# Reshaping a minibinder for an HxlR-type protein

The binder covers a surface made of short stretches of helix, neighbouring strands and the loop between those strands. It belongs to an HTH hxlR-type domain-containing protein from Nitrososphaerota.

Target sequence: METDPTKPKDFMKNCPIDNTFKIIGKKFTIHIIRNMAMFGQTRFNQMIGSIEDVNPKTLSARLKEMEKSGLITRKVYDEAPIRVEYNLTKKGKDLQGILDQMAAFSMKHDPKKIFKDGKPHTYKQVFKKPVALLN

Starting minibinder, 89 residues: SRIYAEIVRVMAALSRGVPDVYVYKLNFVLRQMIRNQRRTGVARFTRGALETLEFVVEEILADPEVDDPESRRLAEELLELVREAKARQ

Co-folded model of the target and the binder:
């Protein structure tokens, strides 16, 4: 069926925000993405040690869901100890802009929680680069 | 020492198909063995490590999400090896 851009509800089958929320809205998913994208984490043990309150069963379930959603890949190496590495896919890396805007929100609206001087700052002021955009 | 090498081989093979919570638990046991080897100069699993490993493998076999035949076969093989290693001690 042909879409009609003058009728947006007929053009879209589903809400894009709701679709993205279903992918990243469970507890810990966005923190895993943050740690992989911004801190270079690739290992289960790194994430257990750095993501507050996550337990191994929950982390395992999230990583499996993220792999099924196409956000990450998993590779097992035959070593002692057994080495498992997780890497962001292109789809997973494209979530960077969402992370940047989450940071920008807190920097603007909750500066006393974020900064020692208690003053609002922009993402660009702090990181010397603009928030990431999809194209 | 041959039985311990076989245990490590089967642990690695099993890790390809089981949920990562079990890979995490298997690695915890394996790191304990490696630390003991560095301290004592002998590559072996202690009885406590073998008991922990037996418990982890029994959890795997009891987990309905681990239903693929290869992972179940490897878990059963590992359980047999662990029990044999315990019997030798």
């Amino acid at each position: 069926m042909e879409t009609d851009p003058t009728k947006p509800k007929d053009f879209m089958k589903n809400c894009p925000i709701d679709n993205t929320f279903k992918i990243i809205g469970k507890k810990f998913t966005i923190h895993i993405i943050r740690n992989m994208a911004m801190f270079g984490q690739t290992r289960f043990n790194q994430m257990i040690g750095s993501i507050e309150d996550v337990n191994p069963k929950t982390l395992s379930a999230r990583l499996k869901e993220m792999e099924k959603s196409g956000l990450i890949t998993r590779k097992v190496y035959d070593e002692a100890p057994i080495r498992v590495e997780y890497n962001l896919t292109k789809k997973g890396k494209d979530l960077q802009g969402i992370l940047d805007q989450m940071a920008a929100f807190s920097m603007k609206h909750d500066p006393k929680k974020i900064f020692k001087d208690g003053k609002p700052h922009t993402y660009k002021q702090v990181f010397k680069k603009p928030v990431a955009l999809l194209n | 020492s041959r039985i311990y090498a076989e245990i490590v081989r089967v642990m690695a093979a099993l890790s390809r198909g089981v949920p990562d919570v079990y890979v995490y638990k298997l690695n915890f046991v394996l790191r304990q063995m490696i630390r003991n080897q560095r301290r004592t100069g002998v590559a072996r699993f202690t009885r406590g490590a073998l008991e922990t490993l037996e418990f982890v493998v029994e959890e795997i076999l009891a987990d309905p999400e681990v239903d693929d035949p290869e992972s179940r076969r490897l878990a059963e093989e590992l359980l047999e090896l662990v029990r044999e290693a315990k019997a030798r001690q």

All structures and binding changes here come from computational prediction, not measurement. Each trial mutates the best design so far, called the reference.

## N27L

Asn27, in the binder's second helix, rests against target Pro81 and Ile82 and hydrogen-bonds to the Ile82 backbone. Is it true that N27L binds about as well as the reference?

No, predicted binding is far worse, and no reliable pose emerges. Leucine is similar in size but cannot make that hydrogen bond, which probably explains the loss.

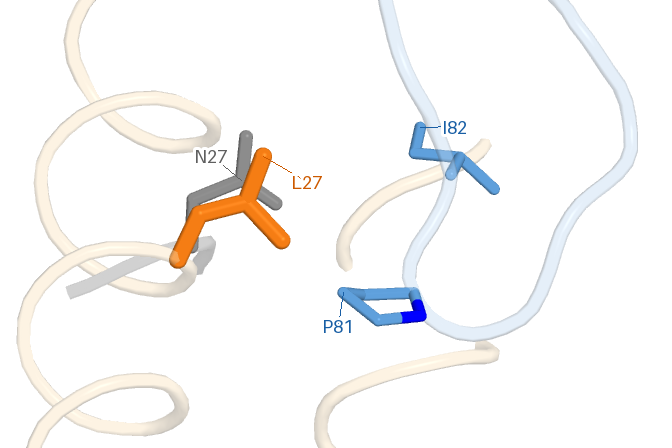
N27L beside target Pro81 and Ile82, with the old side chain gray, the new one orange and target residues blue. These views use one predicted model apiece and draw its polar contacts as dashes; a bond that most other predictions lack is treated as absent in the text.

## S15Y+V18D+D20I+N27F

Binder Ser15 contacts target Arg74 and Ile82, Val18 grazes Arg74, and Asn27 holds the target loop. Binder Asp20 forms a salt bridge with Arg74 and meets Phe44, Ser60 and Tyr86. What should replacing all four do to binding?

Probably weaken it greatly: the binder cannot be placed with confidence. Losing Asn27 may be enough, though the mutations cannot be separated.

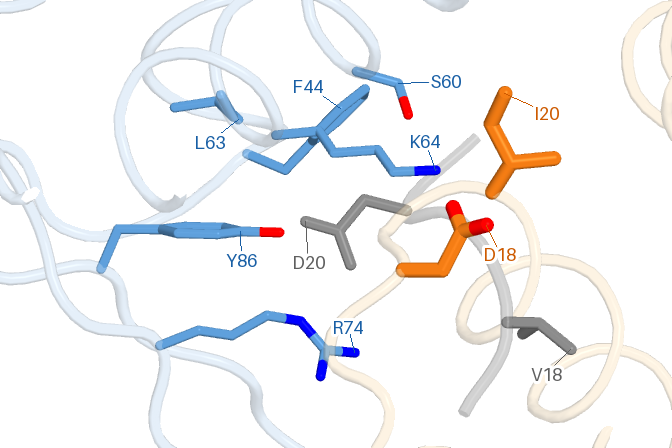
D20I and V18D near target Phe44, Ser60, Arg74 and Tyr86.

## V18I+P19E+L26M+G48S

In the binder's loop, Val18 and Pro19 only brush target Arg74 and Ser60, respectively. Binder Leu26 and Gly48 make no lasting target contact. How does this set affect binding?

Favourably: predicted binding improves, and this becomes the reference. Glu19 packs against target Lys64 and forms a salt bridge with it, while binder Val23 gains contact with target Ile82. The other mutated residues add no contacts, so the charge pair is a plausible but unproven cause.

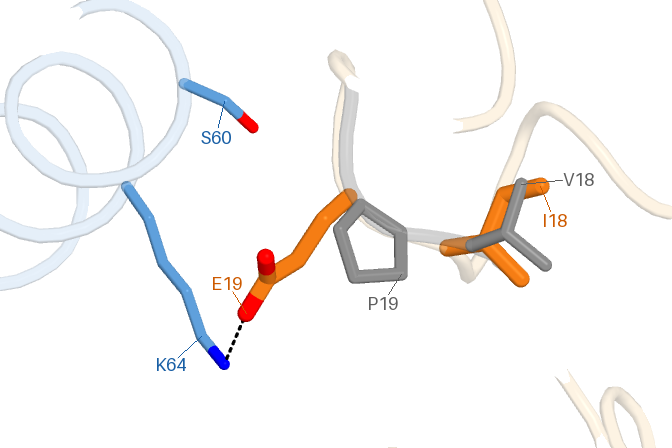
P19E and V18I with target Ser60 and Lys64.

## A12I

Ala12, in the binder's first helix, scarcely reaches target Val76, Asp78 and Ile82. Should we worry that A12I might wreck binding?

No, it is predicted to enhance it, and is carried forward. Ile12 lies against target Asp78 and Glu79. The added packing apparently outweighs a lost salt bridge between binder Arg16 and target Asp78.

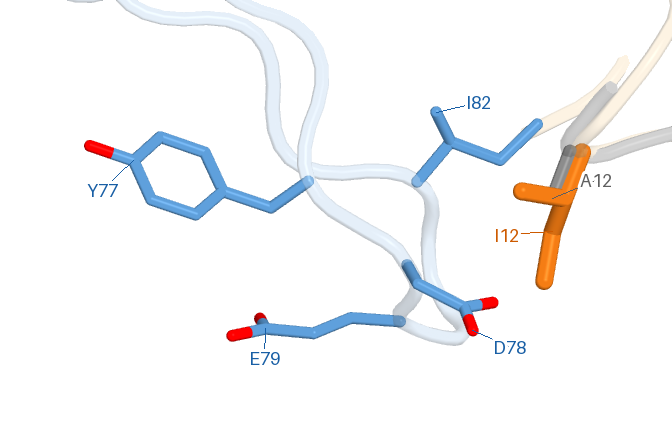
A12I near target Tyr77, Asp78, Glu79 and Ile82.

## E19W

Binder Glu19 pairs with target Lys64. Is E19W likely to reinforce the interaction?

No, it is predicted to undermine it. Tryptophan contacts target Ala61 and Lys64, but Lys64 loses its salt bridges to binder Glu19 and Glu65. Bulk seems a poor substitute for negative charge here.

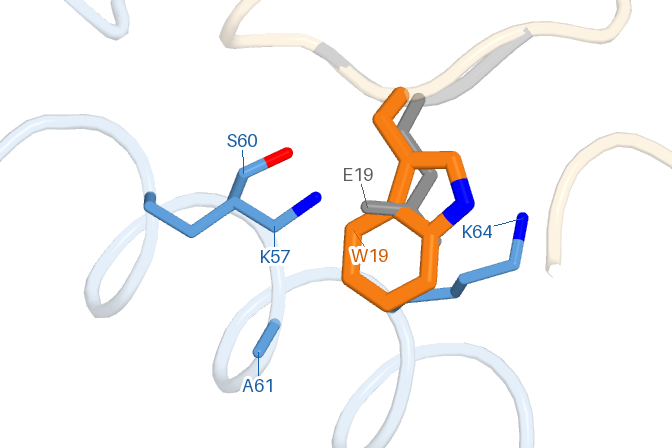
E19W beside target Ala61 and Lys64.

## S15V+R16W+D63Y

Binder Ser15 touches target Ile82 and bonds through its backbone to Arg74. Binder Arg16 leans on target Val76, while Asp63 has no steady partner on the target. Does this variant bind about as well as the reference?

No, it is computed to bind far worse, with no dependable pose. Crowding at positions 15 and 16 is one possible reason.

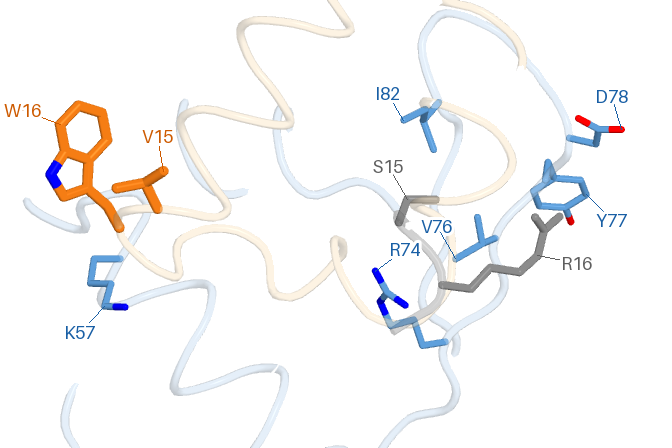
R16W and S15V, laid onto the earlier design's pose, near target Arg74, Val76 and Ile82.

## I18W

Binder Ile18 only skims target Arg74. What would you expect from I18W?

Much weaker binding is predicted. Tryptophan still hardly touches Arg74, and binder Glu65 loses its salt bridge to target Lys64. These contacts do not readily explain so large a drop.

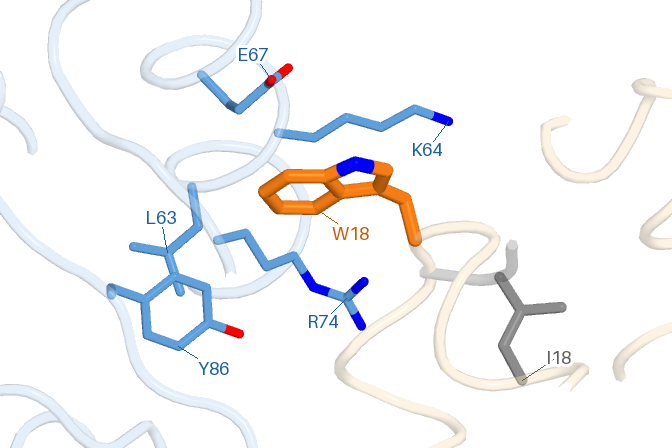
I18W near target Lys64, Glu67 and Arg74.

## R16S

Binder Arg16 lies against target Val76. How would you describe the effect of R16S?

Neutral: predicted binding is about the same, and the reference stays. Serine just grazes target Arg74 and Val76, suggesting that arginine's packing adds little.

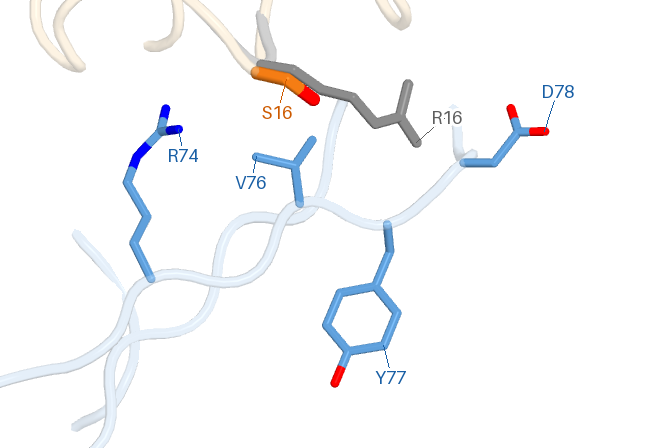
R16S beside target Arg74 and Val76.

## R16I+E19D+V23A+R31E

Binder Arg16, Glu19, Val23 and Arg31 contact target Val76, Lys64, Ile82 and Pro81, respectively. Is changing them together cause for concern?

Yes, modelled binding worsens sharply and the pose becomes uncertain. Shorter side chains at 19 and 23 may fall short of their partners, but no single mutation can be blamed.

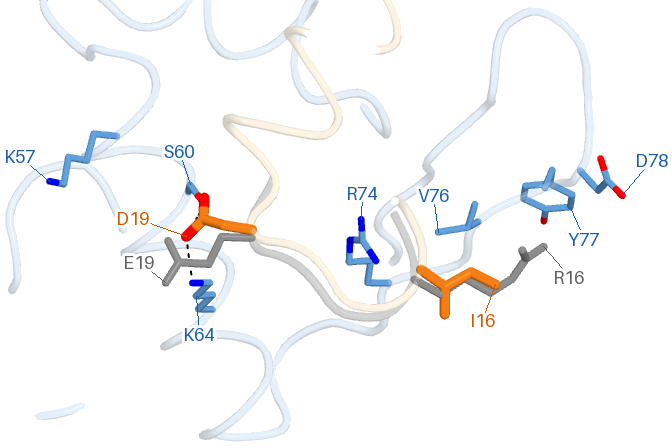
R16I and E19D near target Lys64, Arg74 and Val76.

## N27T

Binder Asn27 packs against the target loop and bonds to the Ile82 backbone. Might N27T reinforce that hold?

No, predicted binding falls steeply, without a trustworthy pose. Threonine is polar, but its short, branched side chain probably cannot reproduce the amide's hydrogen bond.

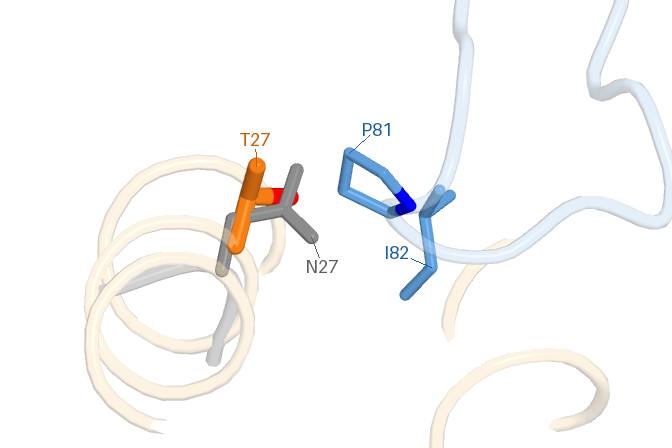
N27T beside target Pro81 and Ile82.

## D20N

Binder Asp20 pairs with target Arg74, hydrogen-bonds to Tyr86 and Ser60, and touches Phe44. True or false: D20N and the reference bind about equally?

True, as modelled, and the reference is unchanged. Asparagine keeps those partners, replacing the salt bridge with a hydrogen bond, while binder Ile12, Ile18 and Glu19 gain contacts. Charge at position 20 appears dispensable.

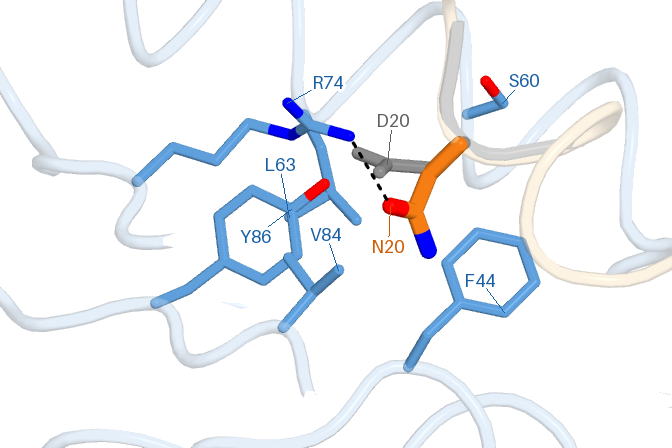
D20N among target Phe44, Ser60, Arg74 and Tyr86.

## V21Y

Binder Val21 sits against target Pro56, Lys57 and Ser60, with a backbone hydrogen bond to Ser60. What, if anything, should V21Y do to binding?

It is expected to strengthen it, and joins the reference. Tyrosine keeps the backbone bond and the packing with Pro56 and Lys57. Binder Ile18 gains a backbone bond to target Arg74, and Glu19 leaves target Lys64 to hydrogen-bond with Ser60. The benefit may come partly from the binder's loop resettling.

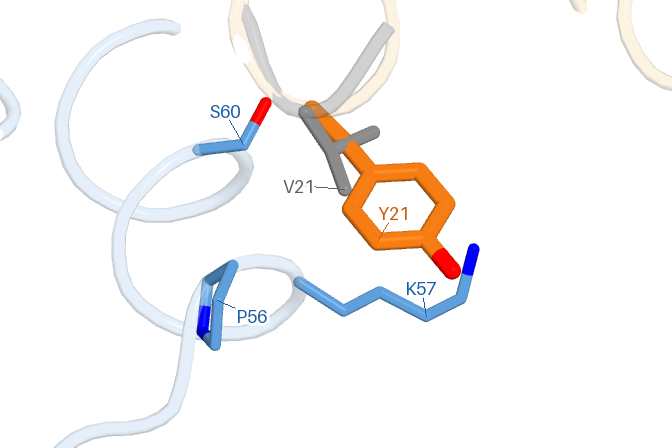
V21Y against target Pro56, Lys57 and Ser60.

## I34L

Binder Ile34 touches target Pro81. What is the effect of I34L?

Predicted binding is essentially unaltered, so Ile34 stays. Leucine makes the same contact, suggesting that either hydrophobic shape serves.

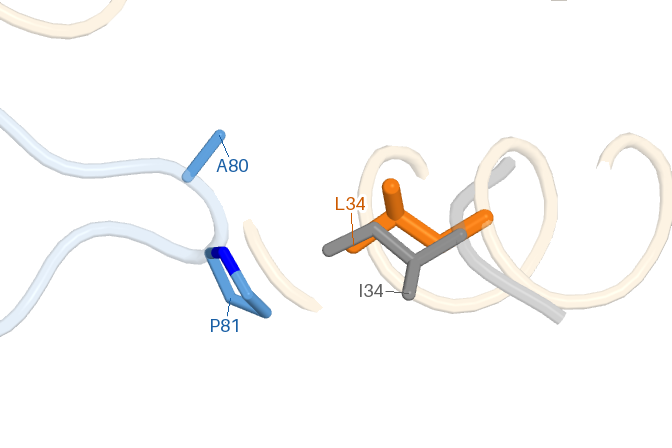
I34L near target Ala80 and Pro81.

## M11R

Binder Met11 makes only glancing contact with target Ile82. Could M11R spoil binding?

Yes, it is predicted to be far worse, with no convincing pose. So faint a contact does not explain this, though a charge here might disturb the binder's own packing.

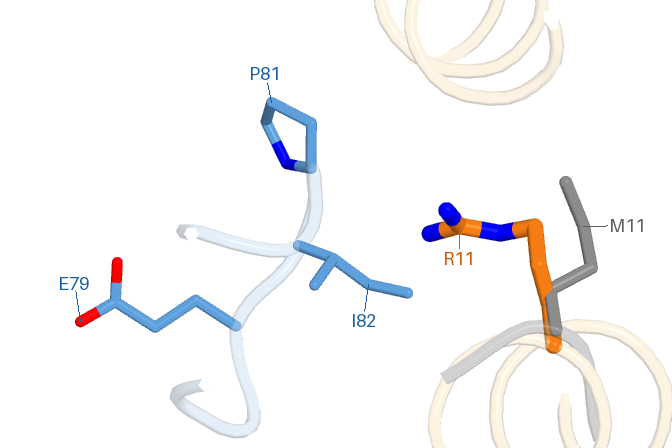
M11R near target Glu79, Pro81 and Ile82.

## E19N

Binder Glu19 now hydrogen-bonds to target Ser60. Is E19N likely to tighten the interaction?

No, the computed interaction weakens, although asparagine keeps that bond. Direct contacts leave this unexplained, but longer-range attraction between glutamate and the target's lysines may matter.

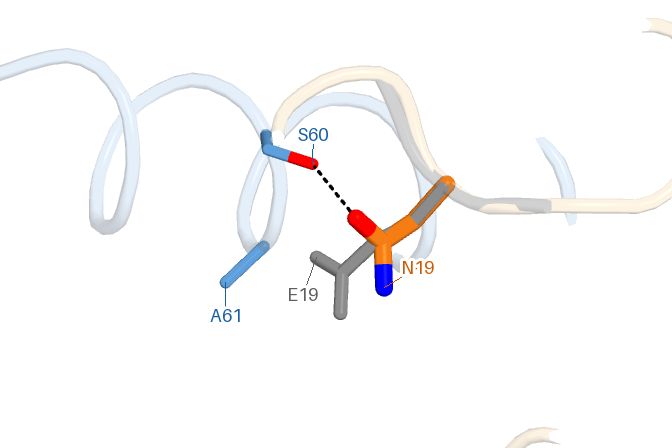
E19N beside target Ser60 and Ala61.

## N27S

Binder Asn27 still meets target Pro81 and Ile82, bonding to the latter's backbone. Is the N27S variant a match for the reference?

No, predicted binding is far poorer. Serine hardly reaches Ile82, binder Ser15 and Val23 lose their packing there, and Arg31 leaves target Pro81. Asparagine's reach and hydrogen bond seem to seat this whole patch.

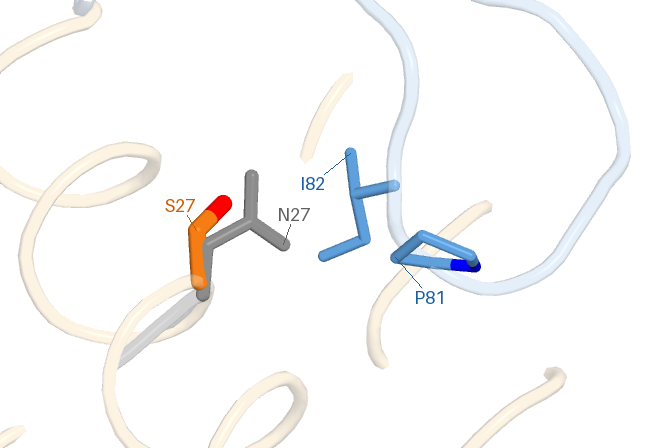
N27S beside target Pro81 and Ile82.

## S15A+D20M+E65H

Binder Ser15 contacts target Arg74 and Ile82, Asp20 engages Phe44, Ser60, Arg74 and Tyr86, and Glu65 brushes Lys64. What would you expect these mutations to do together?

They are predicted to strengthen binding, and all are kept. Ala15 and His65 preserve the earlier contacts. Met20 gives up Arg74 and Tyr86, keeps its backbone bond to Ser60, and nestles against target Phe44 and Val84. Hydrophobic packing may drive the gain, though D20M is not tested alone.

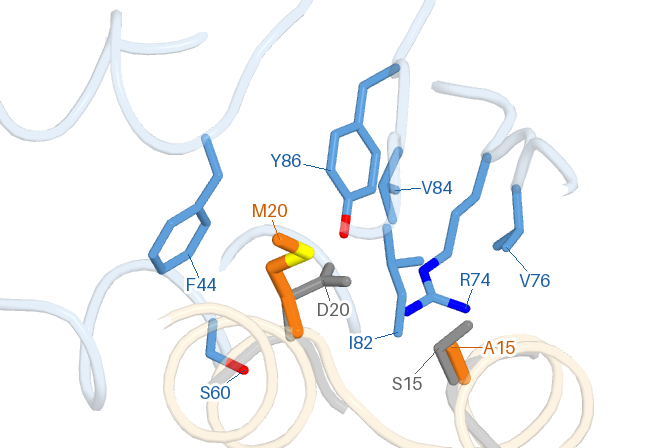
D20M and S15A among target Phe44, Arg74, Ile82 and Val84.

## R16A+M20Q+Y21R+R31A

Binder Arg16 contacts target Arg74 and Val76, Met20 packs against Phe44 and Val84, Tyr21 covers Pro56 and Lys57, and Arg31 touches Pro81. How does binding respond to this set?

Unfavourably: predicted binding suffers. Gln20 adds hydrogen bonds to target Arg74 and Tyr86, and binder Glu19 returns from Ser60 to Lys64. However, positions 16, 21 and 31 lose their packing with target Val76, Pro56 and Pro81. The polar gains apparently fail to compensate.

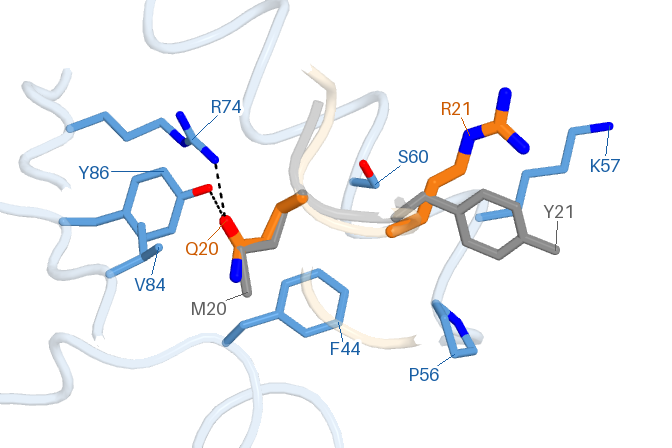
M20Q and Y21R near target Phe44, Pro56, Lys57 and Tyr86.

## Which design comes out best?

It is the one carrying A12I+S15A+V18I+P19E+D20M+V21Y+L26M+G48S+E65H. Its interface is confidently modelled, and its predicted binding is far better than the starting design's.

Final sequence: SRIYAEIVRVMIALARGIEMYYVYKMNFVLRQMIRNQRRTGVARFTRSALETLEFVVEEILADPHVDDPESRRLAEELLELVREAKARQ

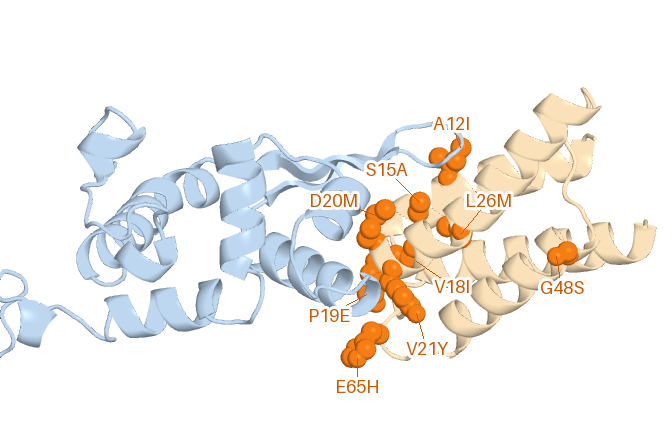
The final complex, with the target pale blue, the binder pale orange and side chains that differ from the start as orange spheres.

## What does this target want from a binder?

Above all, the predictions favour asparagine at binder position 27, bonded to the target's Ile82 backbone. Binder Val23, Leu30, Arg31 and Ile34 pack against the same loop, and isoleucine at 12 extends the coverage to target Asp78 and Glu79.

Toward the target's helices, they favour tyrosine at 21 and glutamate at 19. Position 20 needs no charge, and the best design puts methionine there against target Phe44 and Val84. Backbone hydrogen bonds link binder positions 15, 16 and 18 to target Arg74, and 20 and 21 to Ser60. Serine at 16 and leucine at 34 are tolerated.

The predictions argue against replacing Asn27, against tryptophan at 18 or 19, and against arginine at 11. Keeping position 15 small also looks prudent, although that evidence comes only from combined mutations.